Biochemist: The target is a BON domain-containing protein from Planctomycetia, with this sequence: MQTRTLRRESLVNDDAAVSQLVDARAALQSSNIYVLRKLQVDREGSGIVLRGHVESFYHKQLAQELVRAAVEGVEVLNSLQVVYTPKSDYLTGTR

The starting minibinder is: SIQAGVDFYYNEFKAMGKSPKSAKKFKKALKKIKKKAKKAGPSMSEEEIGRMMDDAMRELLALPN

Folding the sequences together gives this model.
């Protein structure tokens, strides 16, 4: 009974869902940050999910902000995993 | 905004199951970074601010609970 009310009712919603994914991917692809251009954007229910690895929580936040700005009114689930380099590599990796 | 970054980092840290004392220490570190960033104005980039917050988080994540 309840499952009938949750079904999609028109193809117009499918077109909007595809457009939202295209816009979100374009926002990330336009970034100067290489890691953000590699992230995965998928549909998650009526919303969008971000998957992949980033090097910092700054990148995790920035990816979410770019996508939210590109697809207003759409729920964005941030499932990005932050993978730090070892602390010694971090200090020496800036050379 | 700087405060949006503070809130994001604090929530991410809290989700890691560290002690309330560790979370409070991190919150203090974030407030110090926020003050420094506001004082520096445009001379400090958002990336630099984020790097400072990541550094503070990494240091506290390395400590025992």
């Amino acid at each position: 009974m309840q499952t009938r009310t949750l079904r999609r009712e028109s193809l117009v919603n499918d077109d909007a869902a595809v457009s939202q994914l295209v816009d979100a991917r374009a926002a990330l692809q336009s970034s100067n940050i290489y890691v953000l251009r590699k992230l995965q954007v998928d549909r998650e229910g009526s919303g969008i999910v971000l998957r992949g690895h980033v090097e910092s929580f700054y990148h995790k936040q920035l990816a979410q902000e770019l996508v939210r700005a590109a697809v207003e009114g759409v729920e964005v689930l941030n499932s990005l995993q932050v993978v730090y380099t070892p602390k010694s590599d971090y200090l020496t990796g800036t050379r | 905004s700087i405060q949006a970054g503070v809130d994001f980092y604090y929530n991410e840290f809290k989700a890691m199951g560290k002690s309330p004392k560790s979370a409070k220490k991190f919150k203090k570190a974030l407030k110090k970074i926020k003050k420094k960033a506001k004082k520096a104005g445009p001379s400090m980039s958002e990336e630099e601010i984020g790097r400072m917050m990541d550094d503070a988080m990494r240091e506290l994540l390395a400590l025992p609970n």

Structural biologist: The verdicts on binding are computed from predicted structures, so neither is a measurement.

Biochemist: If we introduce G50L and R58S, should we expect the binder to improve?

Structural biologist: No, expect a steep decline. In the binder's third helix, G50 grazes target Y58, while R58 lies against target Y84 and hydrogen-bonds to the backbone of T85. The variant has no reliable placement on the target. Serine may be too short to replace arginine, or leucine may crowd the interface.

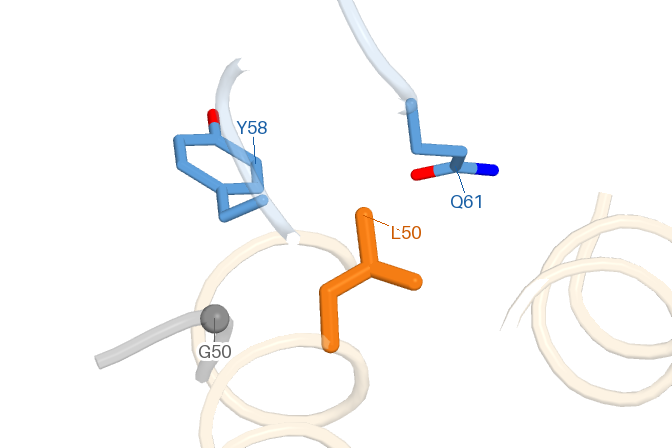
The binder's G50L replacement, with the old residue in gray, the new in orange, and target Y58 and Q61 in blue. Throughout, dashed lines are the polar contacts of just the one model drawn; the discussion ignores those that don't recur across predictions.

Biochemist: What do you predict for complex formation with E46K and D54L?

Structural biologist: It is predicted to be strongly disfavoured. Binder E46 only brushes target Y58, but D54, also in helix 3, sits against target S56 and Y84, hydrogen-bonding to Y84 and the F57 backbone. No convincing complex emerges. Leucine's side chain cannot make those bonds, a likely cause, though the charge reversal may contribute.

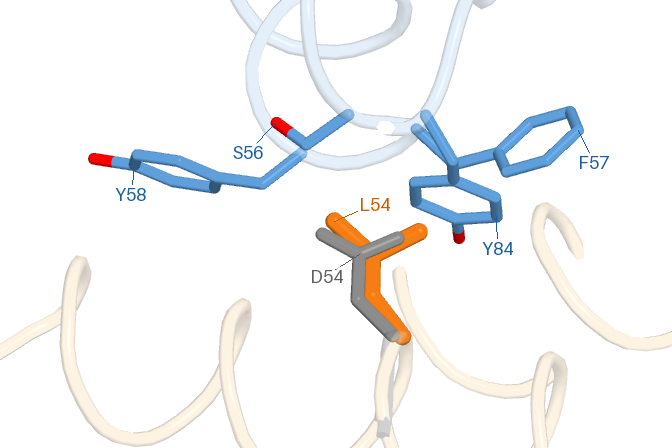
D54L laid onto the incumbent's pose, beside target S56, F57, Y58 and Y84.

Biochemist: Good or bad for binding: F8T with R58M?

Structural biologist: Very bad, by prediction. F8, in the binder's first helix, nestles against target F57, K60 and Q61. Threonine offers much less surface, and methionine lacks the hydrogen-bonding group of binder R58. Either loss could explain why the binder's position becomes uncertain.

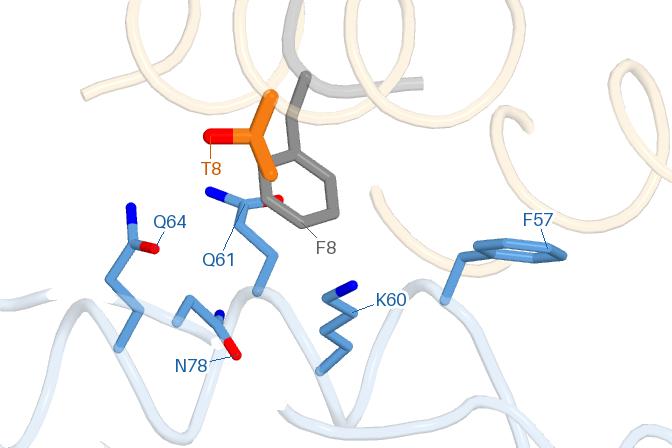
F8T among target F57, K60, Q61, Q64 and N78.

Biochemist: Is binding lower or higher after E46P and L60F?

Structural biologist: Predicted binding is higher, and this design becomes the incumbent. Both replacements are in helix 3. Binder P46 skims target Y58 as glutamate does, and binder position 60 has no consistent target contact with either side chain. The contacts don't explain the gain.

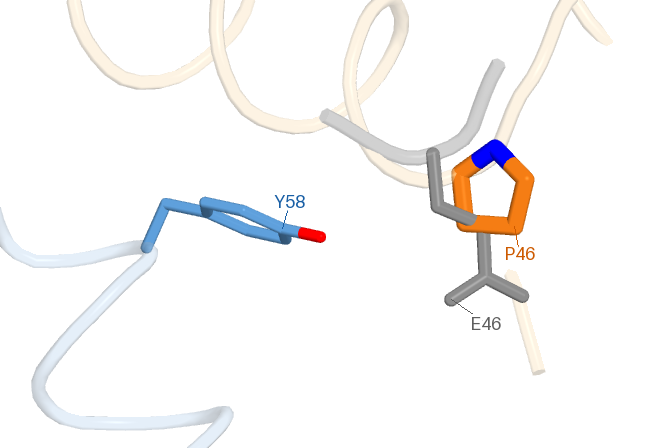
E46P beside target Y58.

Biochemist: Is the variant with F8L and L61V a poorer binder than the incumbent?

Structural biologist: Yes, it is predicted to be far poorer, with no dependable bound arrangement. Leucine keeps binder position 8 hydrophobic, but may not match the flat ring's fit against target F57, K60 and Q61. Binder L61, in helix 3, is only marginally in contact, though shortening it could matter too.

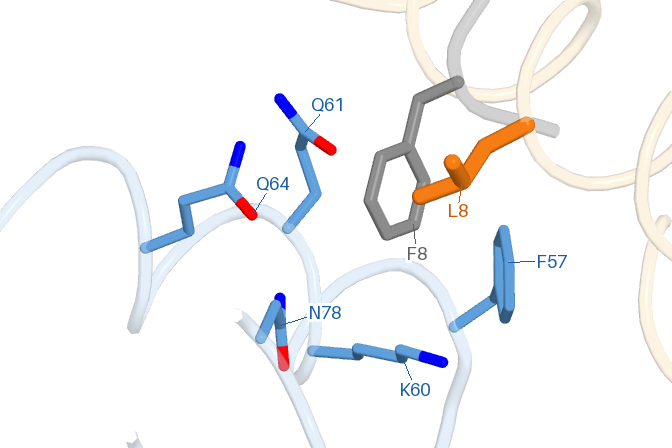
F8L with target F57, K60 and Q61 nearby.

Biochemist: Do G5Q and K18P weaken or strengthen the association?

Structural biologist: They strengthen it in the model, and both join the incumbent. In helix 1, binder G5 grazes target Q61, and Q5 grazes Y58 as well. Binder loop position 18 has no lasting contact either way. The gains lie elsewhere: the binder's A4 backbone hydrogen-bonds to target Q61, its D54 meets target F57, and its M57 meets target Y84. The pair may subtly adjust how the helices sit.

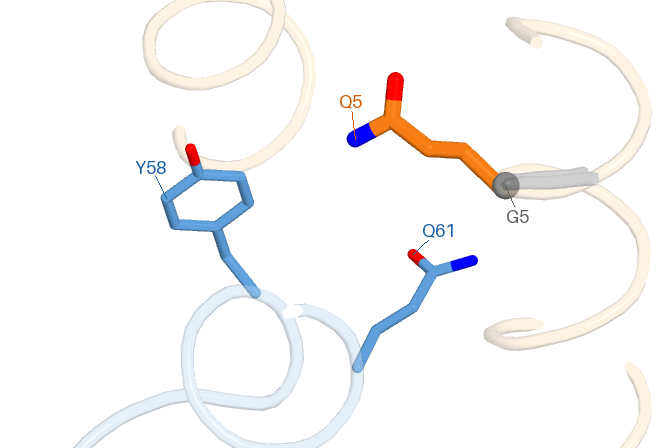
G5Q beside target Y58 and Q61.

Biochemist: Should we expect an improvement from Q5M and M57Y?

Structural biologist: No, expect a large decline. Binder Q5 touches the target only lightly, whereas M57, in helix 3, rests against target F57 and Y84. The variant cannot be placed with confidence. A rigid tyrosine may not fit where flexible methionine does, although losing the glutamine could also count.

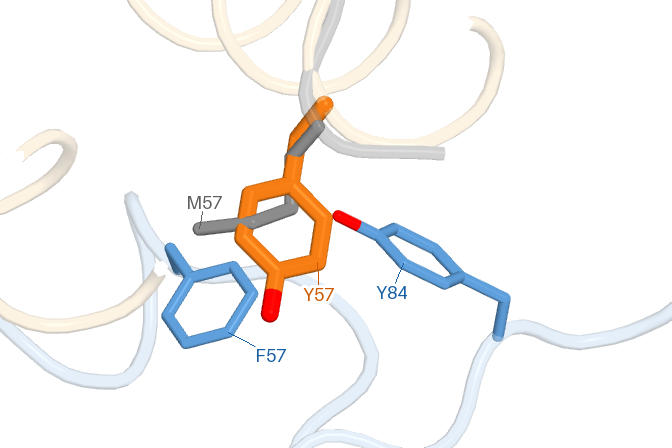
M57Y beside target F57 and Y84.

Biochemist: How would A4L and M16E affect complex formation?

Structural biologist: It is predicted to be disfavoured. Both sit in helix 1. Binder L4 keeps alanine's backbone hydrogen bond to target Q61, but E16 hardly meets target F57, which M16 leans on. Binder M57 also loses target Y84. A charged glutamate is probably a poor partner for the nonpolar F57 ring.

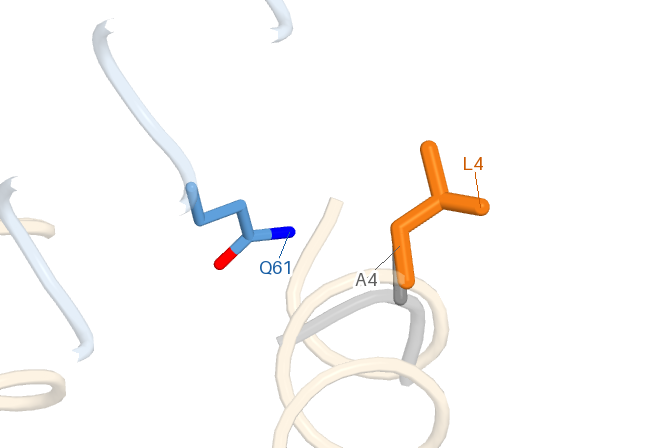
A4L beside target Q61.

Biochemist: Are F8K and E47M good or bad for binding?

Structural biologist: Bad, by a wide predicted margin. Binder E47, in helix 3, lies against target Y58 in the incumbent, and the variant finds no clear pose. Lysine removes the binder's F8 ring and would bring a positive charge near target K60. That seems unfavourable, but its effect can't be separated from the methionine's.

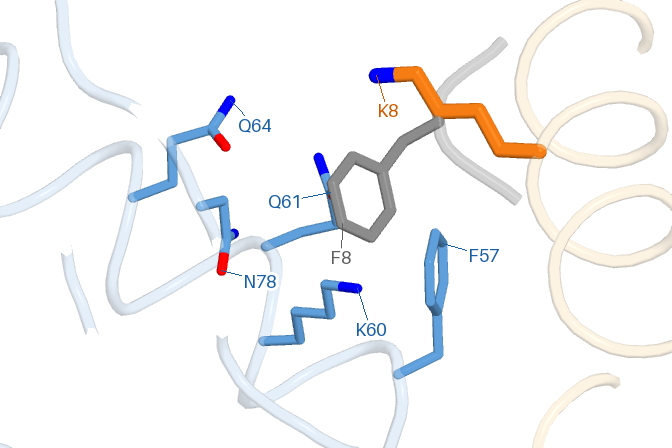
F8K near target F57, K60 and Q61.

Biochemist: Does binding end up lower or higher with F8Y and L61I?

Structural biologist: Lower, as modelled. Binder Y8 stays against target F57 and Q61 and adds a hydrogen bond to the F57 backbone, but gives up K60. Binder E12 also stops packing against target K60, and A4 loses its bond to target Q61. Binder position 61 just brushes target Y84 either way. Accommodating the hydroxyl may shift helix 1, costing more than the new bond returns.

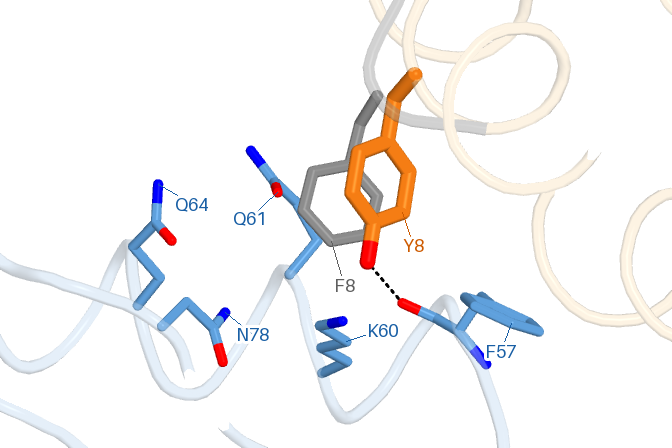
F8Y among target F57, K60, Q61, Q64 and N78.

Biochemist: Would Q5R with E12L make a poorer binder than the incumbent?

Structural biologist: Yes, a much poorer one is expected. Binder E12, in helix 1, lies against target F57 and K60 and forms a salt bridge with the lysine. Leucine cannot keep that bridge, and arginine adds positive charge at lightly contacting binder position 5. Either may be why no trustworthy complex appears.

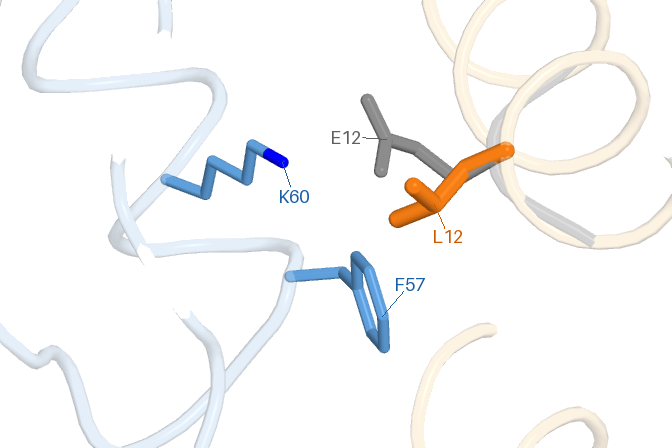
E12L laid onto the incumbent's pose, beside target F57 and K60.

Biochemist: Is the association weakened or strengthened by F8M and Y9F?

Structural biologist: Weakened, according to the prediction. Binder M8 keeps target Q61 but loses F57 and K60. Next door, binder Y9 rests on target F57 and hydrogen-bonds to the Y58 backbone; F9 contacts both residues but has no hydroxyl for that bond. Binder A4's bond to target Q61 goes too. Hydrophobicity alone seems insufficient here.

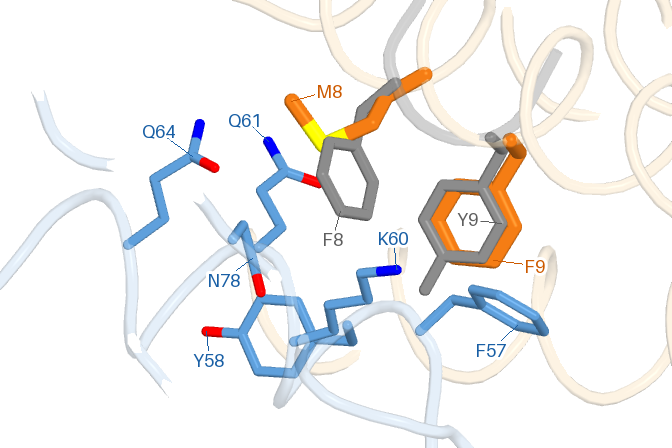
F8M and Y9F with target F57, Y58, K60 and Q61.

Biochemist: If we introduce D54I and R58D, should the binder improve?

Structural biologist: No, expect a severe decline. In the incumbent, binder D54 hydrogen-bonds to target Y84 and the backbones of F57 and Y58. Isoleucine has no polar side chain to offer them, and aspartate lacks binder R58's reach toward target Y84 and T85. Those losses plausibly explain the absence of a well-defined pose.

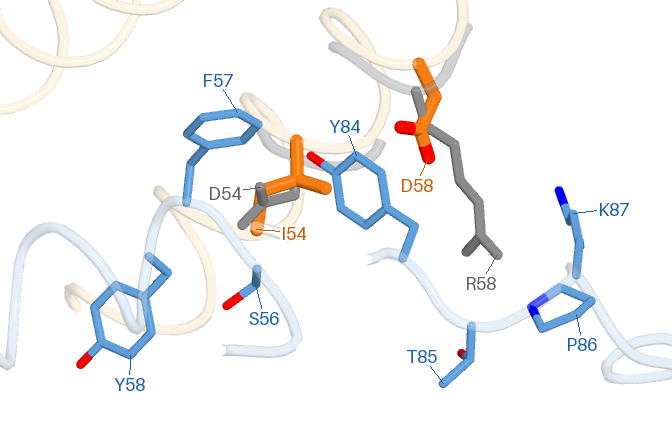
D54I and R58D laid onto the incumbent's pose, near target S56, F57, Y58, Y84 and T85.

Biochemist: What is the forecast for complex formation with A4Y and M16P?

Structural biologist: It is predicted to be disfavoured. Binder Y4 trades the backbone bond to target Q61 for packing against Q61 and E65 and a hydrogen bond to Q64. However, binder positions 16 and 8 both lose their hold on target F57, and binder M57 loses target Y84. Proline may distort helix 1, or the bulky tyrosine may displace it.

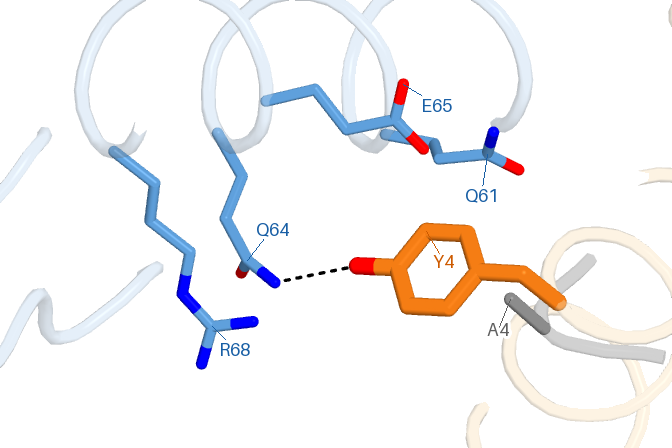
A4Y with target Q61, Q64, E65 and R68.

Biochemist: Good or bad for binding: M16I plus M57W?

Structural biologist: Very bad, the prediction says. Both binder methionines contact target F57, and M57 also meets target Y84. With both replaced, the binding geometry is unresolved. Tryptophan, like tyrosine, may be too bulky there, while branched isoleucine may fit less well in helix 1.

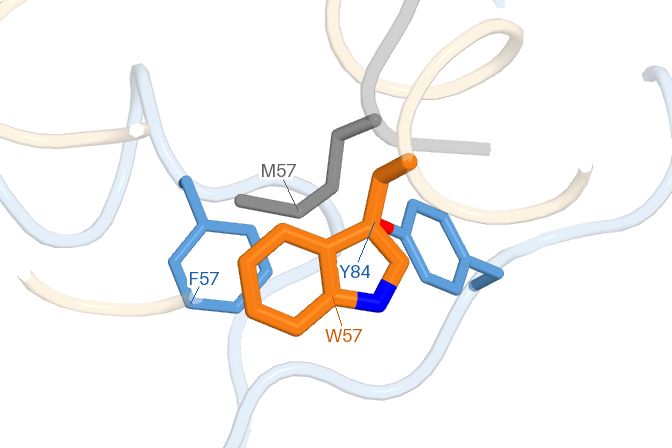
M57W beside target F57 and Y84.

Biochemist: Is binding lower or higher after F8Q and E47W?

Structural biologist: Computed binding is far lower, with no credible docked position. Glutamine puts a polar amide where the binder's ring meets target F57, K60 and Q61, and tryptophan adds bulk where binder E47 meets target Y58. Either could spoil the fit.

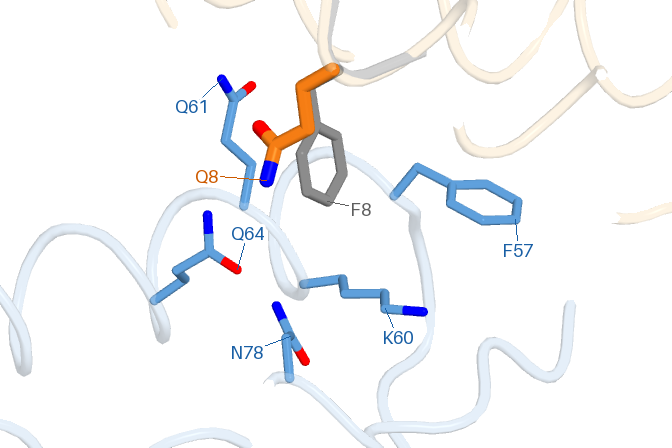
F8Q laid onto the incumbent's pose, near target F57, K60 and Q61.

Biochemist: Is the design with F8Y and E47Q a poorer binder than the incumbent?

Structural biologist: Yes, it is predicted to be poorer. Binder Q47 preserves the contact with target Y58. Binder Y8 again bonds to the target's F57 backbone and leaves K60, while E12's packing against target K60 and A4's bond to target Q61 again disappear. The same pattern with a different companion replacement points to the tyrosine.

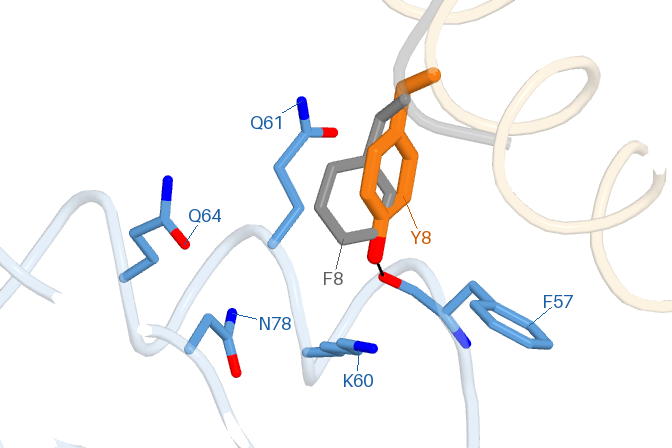
F8Y beside target F57, K60 and Q61.

Biochemist: Which design comes out best overall?

Structural biologist: The one carrying G5Q, K18P, E46P and L60F. It is predicted to bind far better than the start, with a confidently modelled interface. Its sequence is: SIQAQVDFYYNEFKAMGPSPKSAKKFKKALKKIKKKAKKAGPSMSPEEIGRMMDDAMREFLALPN

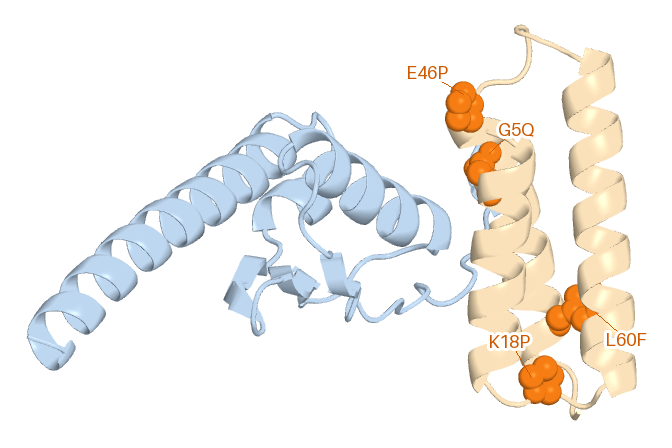
The whole final complex, with the target pale blue, the binder pale orange and the side chains that differ from the start as orange spheres.

Biochemist: So what does this target want from a binder?

Structural biologist: The predictions favour nonpolar packing around target F57 and Y84, secured by polar contacts. On binder helix 1, that means phenylalanine at 8, tyrosine at 9 to bond to the target's Y58 backbone, glutamate at 12 to pair with target K60, and methionine at 16, with the A4 backbone bonding to target Q61. On helix 3, they favour a hydrogen-bonding aspartate at 54, a flexible methionine at 57 and a long arginine at 58, with E47 against target Y58.

They argue against replacing binder F8, even with tyrosine, putting hydrophobic residues at 12 or 54, placing large rings at 57, or putting glutamate or proline at 16. Because the replacements come in pairs, each of those preferences is an inference. The predicted gains come from positions with little or no target contact, leaving the central side chains intact.